Mutating an antibody Fv against a Methanosarcina CpXC protein

The target is a CpXC domain-containing protein from Methanosarcina, or possibly one domain of it: MNNTKSCEVRCTKCRNWFSSQLLQFEDEESFLHSIMYKNREPCPYCNAVVTYDKEIMRFVEKDGTGKVVKETRYLYDF

The starting Fv, with VH and VL each numbered sequentially, is: VH: QVQLVESGGGVVQPGRSLRLSCAASGFTFSNYAMHWVRQAPGKGLEWVAVMSFNGILSDYVDSVKGRFTISRDNSKNTLYLQMNRLRAEDTAVYYCARTHGAKAPPDVNVINTNLDVWGQGTTVTVSS VL: DIQMTQSPSSLSASVGDRVTITCRASQGISNLLGWYQQKPGKAPKRLIYAASNLQSGVPSRFSGSGSGTEFTLTISSVQPEDFVTYYCLQEYQLPLTFGGGTKVEIK

Backbone model:
Amino acid sequence: MNNTKSCEVRCTKCRNWFSSQLLQFEDEESFLHSIMYKNREPCPYCNAVVTYDKEIMRFVEKDGTGKVVKETRYLYDF
Amino acid sequence: QVQLVESGGGVVQPGRSLRLSCAASGFTFSNYAMHWVRQAPGKGLEWVAVMSFNGILSDYVDSVKGRFTISRDNSKNTLYLQMNRLRAEDTAVYYCARTHGAKAPPDVNVINTNLDVWGQGTTVTVSS
Amino acid sequence: DIQMTQSPSSLSASVGDRVTITCRASQGISNLLGWYQQKPGKAPKRLIYAASNLQSGVPSRFSGSGSGTEFTLTISSVQPEDFVTYYCLQEYQLPLTFGGGTKVEIK
């Protein structure tokens, strides 16, 4: 059974993670090396329009039950 | 097999124009941001420009802003660089390069910066 | 713009030597640094992405490390085909900027 990969956005209103219907990446590398110019899409749970960049996104791998087994976030450089 | 082939280089006088092409094959071109990188004779690599997968977003190194225009035609799997008002310091081998892809509808605002595939280069010489 | 200072500009080595090349960024770039190899008359080829991830098909003698502002490329036992030029590239923000290059020469 193959794991699934997706890019998710955290809704700024209801705080749920949802899979982006607009922006997906082949892999973790592509996600990390992206530069975004504020994209917008509605949250499927609360219908708030979320404006997002990498700070409120994650790249995840989920098993066949939907459990997150790997998560990648954009890391601030300090 | 993924392949990028540049063309359109040549010898021109300062102040003239050239248009470079980069023909892509072996991948879904419309999923990838594309870059131009140049290398002056005996010198290192210099990034020149980027074009987003959907053709909407572009950016340039300061030394070419206002003179160079990057564009793409996804129906022809081709990236372009229009170079106007050429100067001696624009003399270089010009490479096109592909990033890793993003899957997105045409209205998404993203550029990728990881250059995984390069063409063979085309030479531009600007001299009197 | 982010300046990349690559050192040394050249070095001499014998087959089997350990070779270390460094790049320093003028500001933090997280781990978003690539290493590229360029043979004479050829286009660059990517060796490493995100500072430490080996590109598929690249020999395991190549490794990368670092984050923030300091990065290294190491060749654990240099081979005859490795006597070429190497560049780092900061992939964090536009404009993308390369280090000045390191030519690895046979002693």

All structures and binding effects described here come from computation, and none has been measured in a laboratory.

Problem: Does VH Ala102Tyr/Lys103Gln weaken or strengthen predicted binding to the target?

Solution: It strengthens predicted binding. The starting Fv has no reliable placement on the target, whereas the mutant settles with CDR-H3 against it. VH Tyr102 grazes target Gln24, Glu26 and Ser30, and VH Gln103 grazes target Gln24. Such light contacts do not explain the gain or show which mutation matters. This becomes the working design.

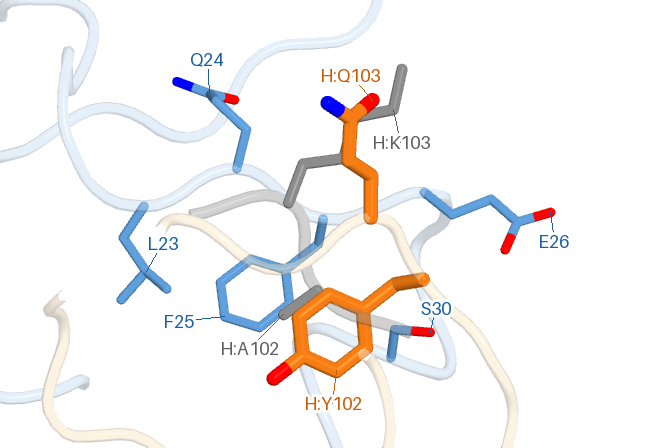
VH Ala102Tyr/Lys103Gln near target Gln24, Glu26 and Ser30, with old side chains gray, new ones orange and target residues blue. Dashes in these pictures mark polar contacts in a single prediction; the discussion ignores those that don't recur across predictions.

Problem: How does VH Pro105Gly change modelled affinity for the target?

Solution: It raises modelled affinity, and the mutation is kept. Proline rests against target Leu22, while glycine forms a backbone hydrogen bond with it. Further hydrogen bonds appear from VH His100, Gly101 and Gln103 to target Asp27, Ser30 and Gln24, respectively. Removing the proline ring frees a backbone NH and relaxes the chain, which probably lets CDR-H3 line up along the target.

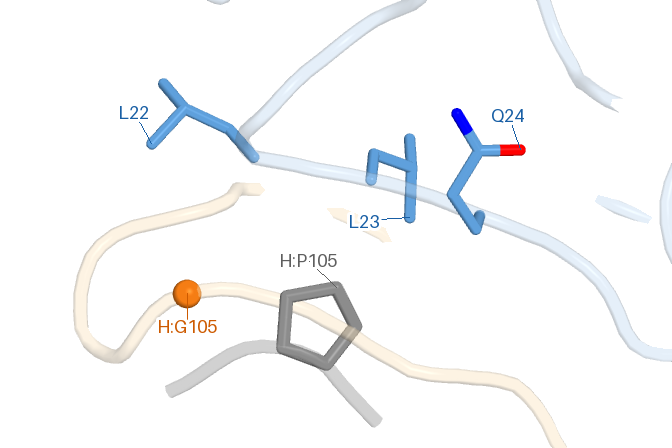
VH Pro105Gly beside target Leu22, Leu23 and Gln24.

Problem: In your opinion, does VL Ser30Leu/Leu94Tyr push predicted affinity up or down?

Solution: Sharply down, so the working design stays. Beforehand, VL Ser30 brushes target Leu75 and Asp77, and VL Leu94 lies against target Ile35. Afterwards, the Fv cannot be placed with confidence. Either larger side chain might crowd the interface, but their effects cannot be separated.

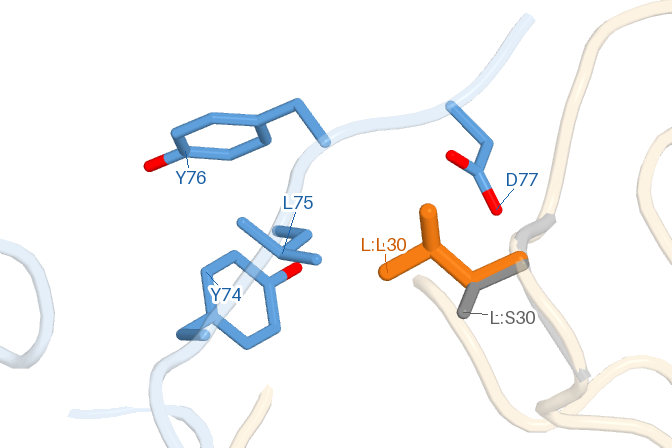
VL Ser30Leu, overlaid on the earlier design's pose, near target Tyr74, Leu75 and Asp77.

Problem: How would VH Asn114Asp change the binder's engagement with the target?

Solution: It weakens predicted engagement and is dropped. Asparagine hydrogen-bonds to target Glu29. Aspartate keeps the packing against target His33 but puts a negative charge beside that glutamate, so repulsion is the likely cost. The bonds from VH His100 and Gly101 to target Asp27 and Ser30 also disappear.

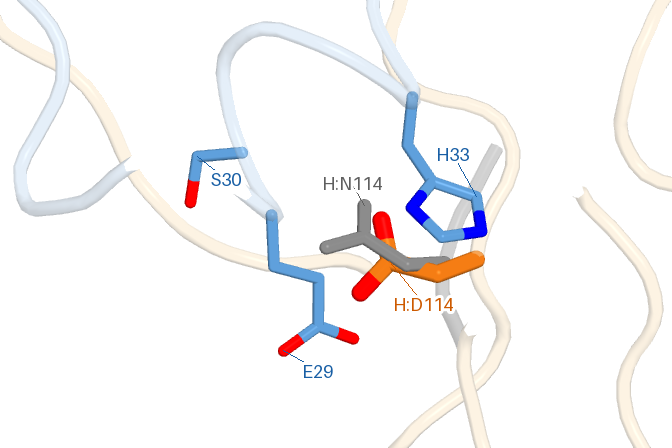
VH Asn114Asp with target Glu29, Ser30 and His33.

Problem: Would you expect VH Gln103Ser to destabilise the binder–target complex?

Solution: No, predicted stability stays about the same. Both residues bond backbone to backbone with target Gln24, a contact that needs no long side chain. The working design keeps glutamine.

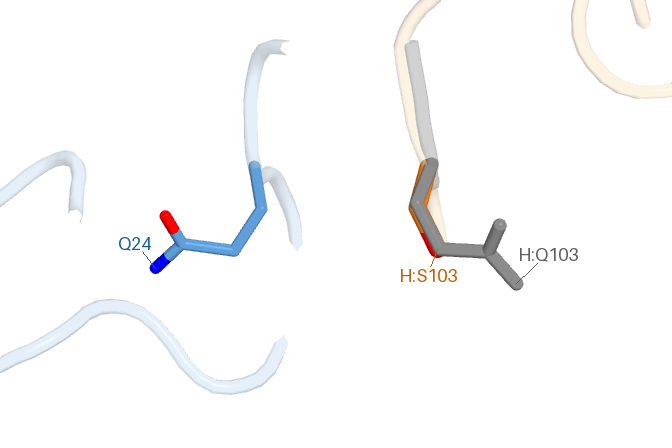
VH Gln103Ser next to target Gln24.

Problem: Does VH Gln103Glu weaken or strengthen binding in the model?

Solution: Neither; predicted binding is roughly steady, and glutamine again stays. The backbone bond to target Gln24 survives the added charge. Together with the serine result, this suggests that the position works mainly through its main chain.

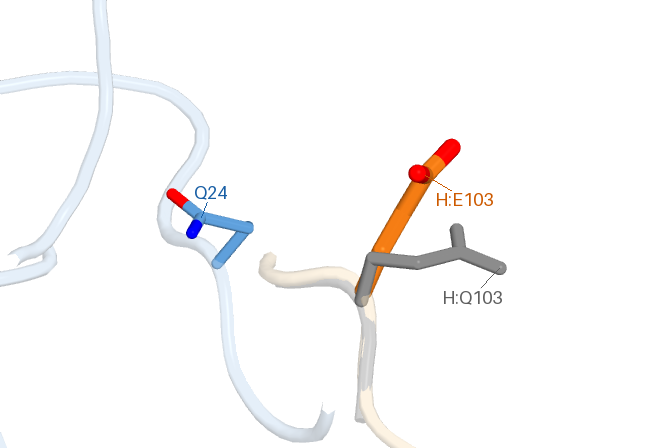
VH Gln103Glu next to target Gln24.

Problem: How does VH Tyr102Trp/Ile111Lys change affinity for the target?

Solution: It greatly lowers predicted affinity and is discarded. In the working design, VH Tyr102 leans on target Phe25, and VH Ile111 pairs its backbone with that of target Ile35. The mutant has no dependable binding arrangement. A bulkier ring may fit poorly, or lysine may be ill suited beside a hydrophobic strand residue; this step cannot tell which.

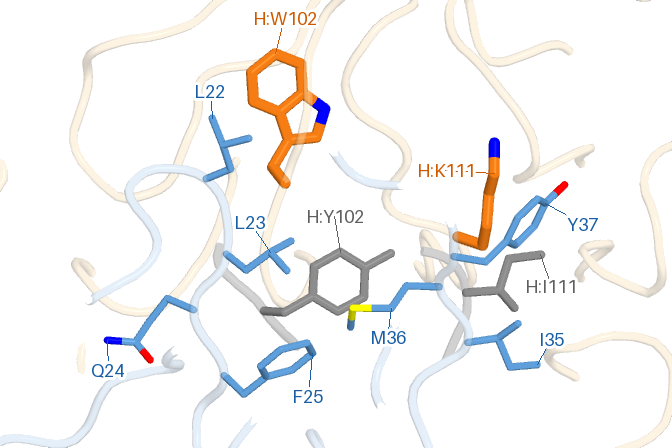
VH Tyr102Trp/Ile111Lys with target residues including Phe25, Ile35 and Tyr37.

Problem: Which way do you think VH Val108Gly/Asn112Val pushes computed affinity?

Solution: Far down, and the working design is unchanged. VH Val108 covers target Leu22 and Leu23, while VH Asn112 bonds to the backbone of target Ser30 and touches Ser34. With both replaced, no trustworthy pose emerges. Losing nonpolar packing and a hydrogen bond together may leave this design's loop too loosely anchored.

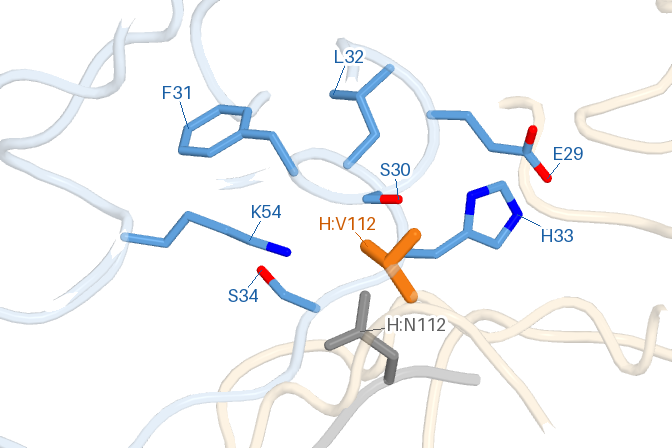
VH Asn112Val, overlaid on the earlier design's pose, near target Ser30, His33 and Ser34.

Problem: How would VH Asn109His change engagement with the target?

Solution: It strengthens modelled engagement and joins the working design. Both residues pair backbones with target Tyr37, pack against it, and make a backbone hydrogen bond to target Asn39. The histidine ring might fit the tyrosine more snugly, but the unchanged contacts leave the gain unexplained.

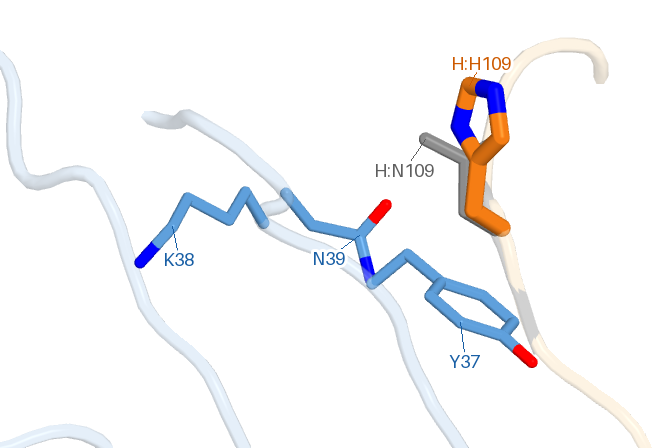
VH Asn109His beside target Tyr37, Lys38 and Asn39.

Problem: Would you expect VH Asp116Arg/VL Gln55Leu to destabilise the complex?

Solution: No, the complex is predicted to be stabilised, and both mutations are kept. VH Asp116 has no lasting target contact, whereas arginine reaches target Glu29 to form a salt bridge. Elsewhere, VH His100 gains packing with target Glu26, VL Leu32 meets target Tyr74, and VH Asn112 bonds to the backbone of target His33. Charge pairing is a plausible cause, although VL position 55, which makes no steady target contact in either form, could contribute indirectly.

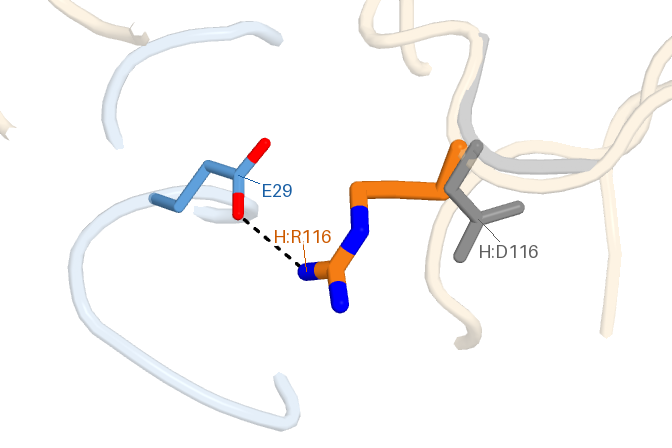
VH Asp116Arg with target Glu29.

Problem: Does VL Leu32Glu weaken or strengthen binding to the target?

Solution: It weakens predicted binding, so leucine stays. Leucine nestles among target Leu32, His33 and Tyr74. Glutamate gains a salt bridge with target Lys54 and a hydrogen bond to target Tyr74, but packs only against the tyrosine. The new polar contacts apparently fail to repay the lost packing and the cost of taking a charge out of water.

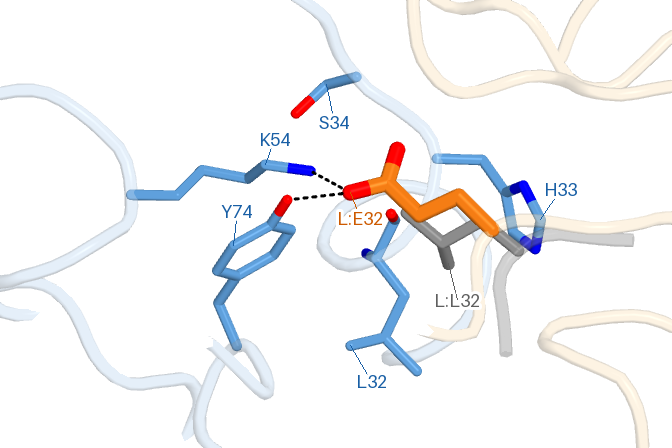
VL Leu32Glu among target Leu32, His33, Lys54 and Tyr74.

Problem: How does VH Gly101Glu change affinity for the target?

Solution: It lowers computed affinity substantially and is dropped. Glycine skims target Phe25, Glu26 and Ser30, while glutamate brings its charge close to target Glu26. Repulsion and added bulk probably shift the loop. Consistent with a wider disturbance, VH Asn114 stops packing against target Glu29, and VL Tyr49 loses its bond to target Glu28.

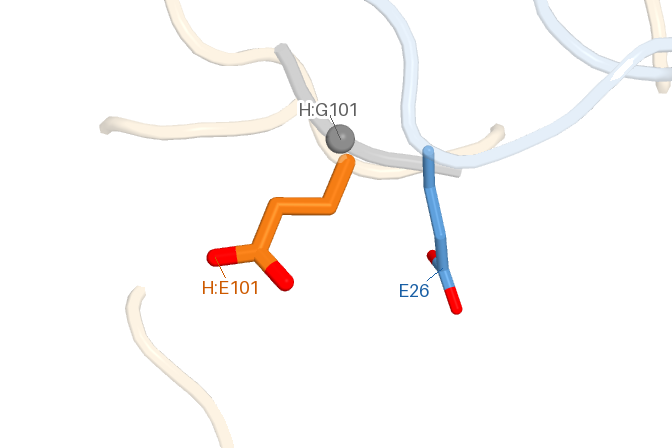
VH Gly101Glu next to target Glu26.

Problem: Would you say VH Ala104Gly/Asn114Asp pushes predicted affinity up or down?

Solution: Steeply down, and neither mutation is kept. VH Asp114 again trades a hydrogen bond to target Glu29 for a like-charge encounter, and VH His100 takes over the packing against that residue. At VH position 104, faint contact with target Leu22 and Leu23 shrinks to Leu22 alone. The drop exceeds the earlier one for aspartate by itself, perhaps because of the glycine or because the working design has since changed.

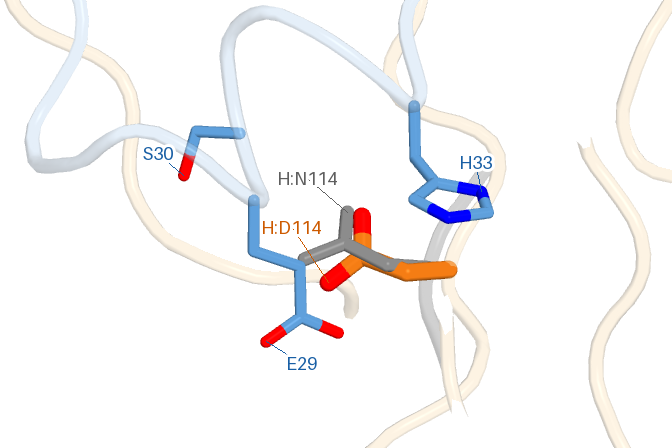
VH Asn114Asp beside target Glu29, Ser30 and His33.

Problem: How would VH Gly101Asn/VL Tyr49Arg/VL Tyr92Phe change engagement with the target?

Solution: It greatly weakens predicted engagement, and the set is discarded. VL Arg49 forms a salt bridge with target Glu29 but gives up tyrosine's bond to target Glu28 and its packing against His33. VL Phe92 only brushes target Ile35 and Tyr74, where tyrosine packs against the latter, and VH Asn101 just grazes target Glu26 and Ser30. CDR-H3 also loses contacts with target Phe25, Glu26 and His33. No single mutation can be blamed, but a new salt bridge clearly does not guarantee a gain.

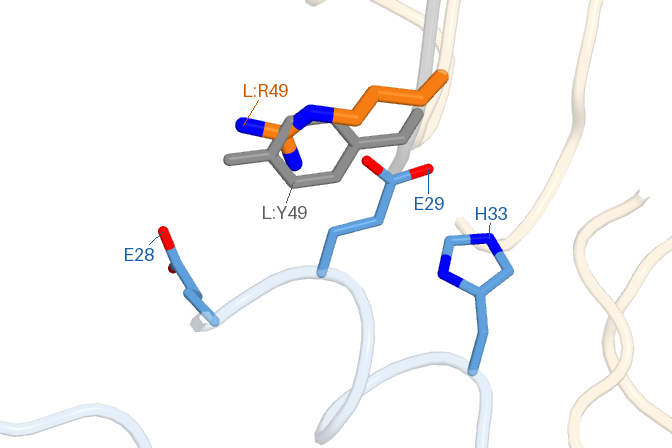
VL Tyr49Arg with target Glu28, Glu29 and His33.

Problem: Would you expect VH Tyr102Phe/His109Tyr/Asn114Val to destabilise the complex?

Solution: Yes, the modelled complex is destabilised, so the working design stands. VH Phe102 keeps target Phe25 but loses Leu23, and VH Tyr109 reproduces histidine's contacts. VH Val114 still packs against target Glu29 and His33, but its side chain cannot hydrogen-bond. New bonds from VH His100 to target Glu29 and VH Asn112 to target Ser30 seem not to compensate, though the individual costs remain unknown.

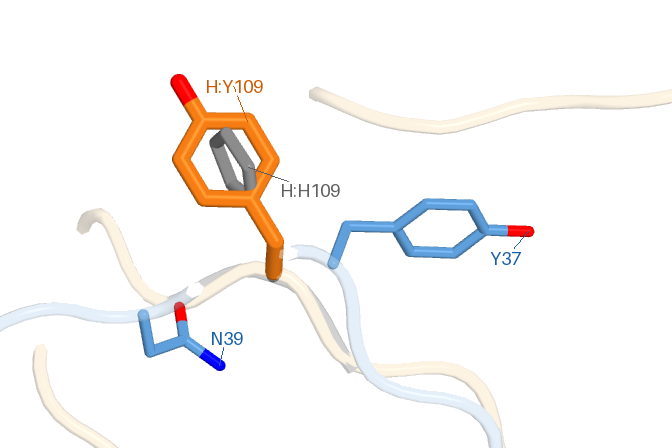
VH His109Tyr beside target Tyr37 and Asn39.

Problem: Does VH Val108Gly/VH Asn112Val/VL Asn31Tyr weaken or strengthen binding to the target?

Solution: It strengthens predicted binding, and all three are kept. Where VL Asn31 simply rests on target Leu75, tyrosine bonds to that residue's backbone and packs against target Leu32 and Tyr74. VH Val112 exchanges bonds to the backbone of target Ser30 and His33 for packing against Phe25 and Ser30, while VH Gly108 loosens contact with target Leu22 and Leu23. New bonds also join VH Gly101 to target Glu26 and VL Ser30 to target Tyr74.

The same VH pair fares badly in an earlier step. VL Tyr31 may supply the missing anchor, but the mutations kept in between could also account for the reversal.

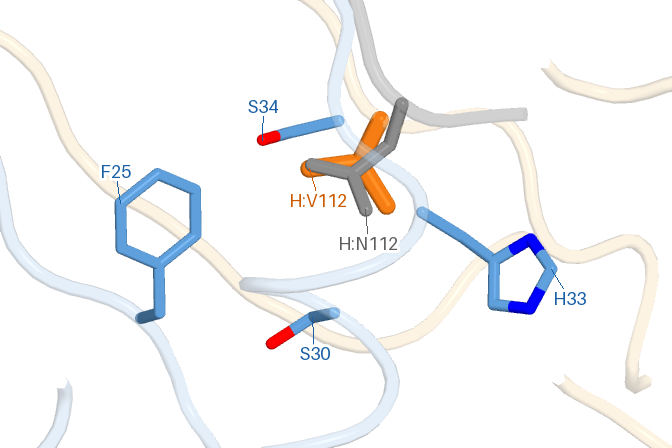
VH Asn112Val among target Phe25, Ser30, His33 and Ser34.

Problem: How does VH Val110Asn change affinity for the target?

Solution: It lowers predicted affinity sharply, so valine stays. Valine sits in a hydrophobic cluster of target Leu23, Phe25 and Met36. Asparagine gains a bond to target Ser34 but loses Phe25, and the contacts of VH His100 and Gly101 with target Asp27 and Glu26 also suffer. A polar amide is probably a poor match for this oily patch.

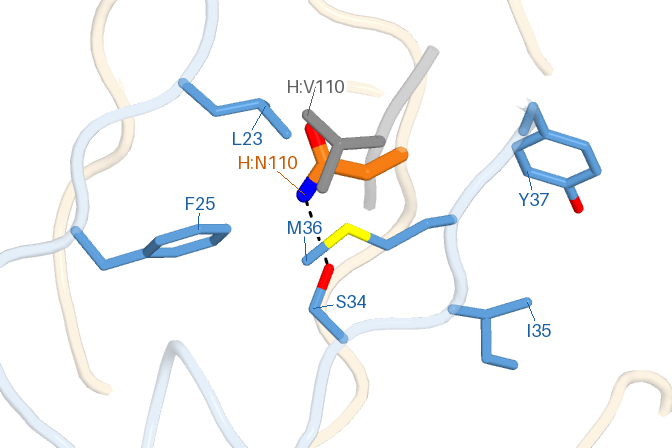
VH Val110Asn among target Leu23, Phe25, Ser34 and Met36.

Problem: In your view, does VH Tyr32Phe/VL Gln93Tyr push modelled affinity up or down?

Solution: Down, and the pair is dropped. VH position 32 loses its faint touch on target Glu26, while VL position 93 only grazes target Ile35 in either form. VH Gly101 swaps its bonds to target Glu26 for one to Ser30, and VH His100 stops packing against target Asp27, although VH Ile111 gains contact with target Tyr37. The missing hydroxyl may help position CDR-H3, but the direct contacts explain little.

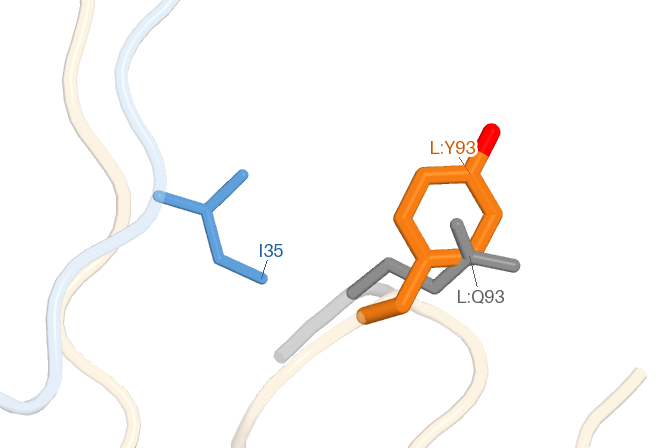
VL Gln93Tyr next to target Ile35.

The best design overall, predicted to bind far better than the start, carries VH Ala102Tyr/Lys103Gln/Pro105Gly/Val108Gly/Asn109His/Asn112Val/Asp116Arg and VL Asn31Tyr/Gln55Leu. Its interface is modelled with confidence, and its sequence is: VH: QVQLVESGGGVVQPGRSLRLSCAASGFTFSNYAMHWVRQAPGKGLEWVAVMSFNGILSDYVDSVKGRFTISRDNSKNTLYLQMNRLRAEDTAVYYCARTHGYQAGPDGHVIVTNLRVWGQGTTVTVSS VL: DIQMTQSPSSLSASVGDRVTITCRASQGISYLLGWYQQKPGKAPKRLIYAASNLLSGVPSRFSGSGSGTEFTLTISSVQPEDFVTYYCLQEYQLPLTFGGGTKVEIK

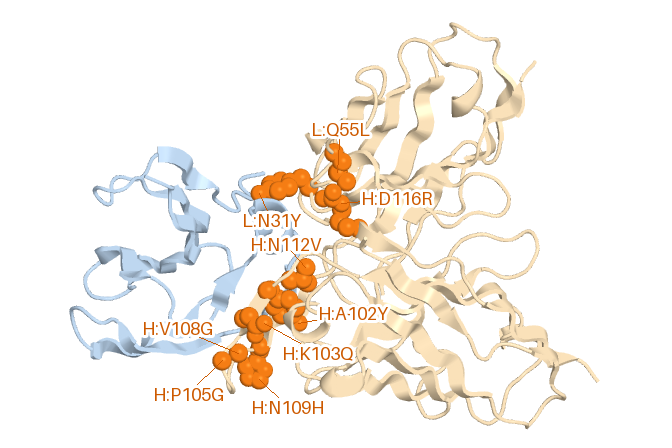
The whole final complex, with the target pale blue, the binder pale orange and side chains that differ from the start as orange spheres.

The predictions favor a long CDR-H3 that pairs its backbone with the target's. VH Gly101, Gln103 and Gly105 bond to target Glu26, Gln24 and Leu22, while VH His109, Ile111 and Thr113 bond to target Tyr37, Ile35 and His33. Among the residues tried, glycine suits VH positions 101 and 105, histidine suits 109, and 103 is tolerant. Hydrophobic packing completes the fit, with VH Tyr102, Val110 and Val112 gathered around target Phe25.

Along the acidic stretch from target Glu26 to Glu29, the predictions favor hydrogen-bond donors and positive charges, supplied by VH His100, Asn114 and Arg116 and by VL Arg46 and Tyr49. Aromatic or nonpolar side chains suit the neighbouring surface, where VL Tyr31 and Leu32 meet target Leu32 and Tyr74, and VL Leu94 meets target Ile35.

They disfavor acids at VH positions 101 and 114, proline at VH 105, and trading hydrophobic packing for polar contacts at VH 110 or VL 32. Mutations that fail together in one design may still suit another, so each combination is best judged in its own setting.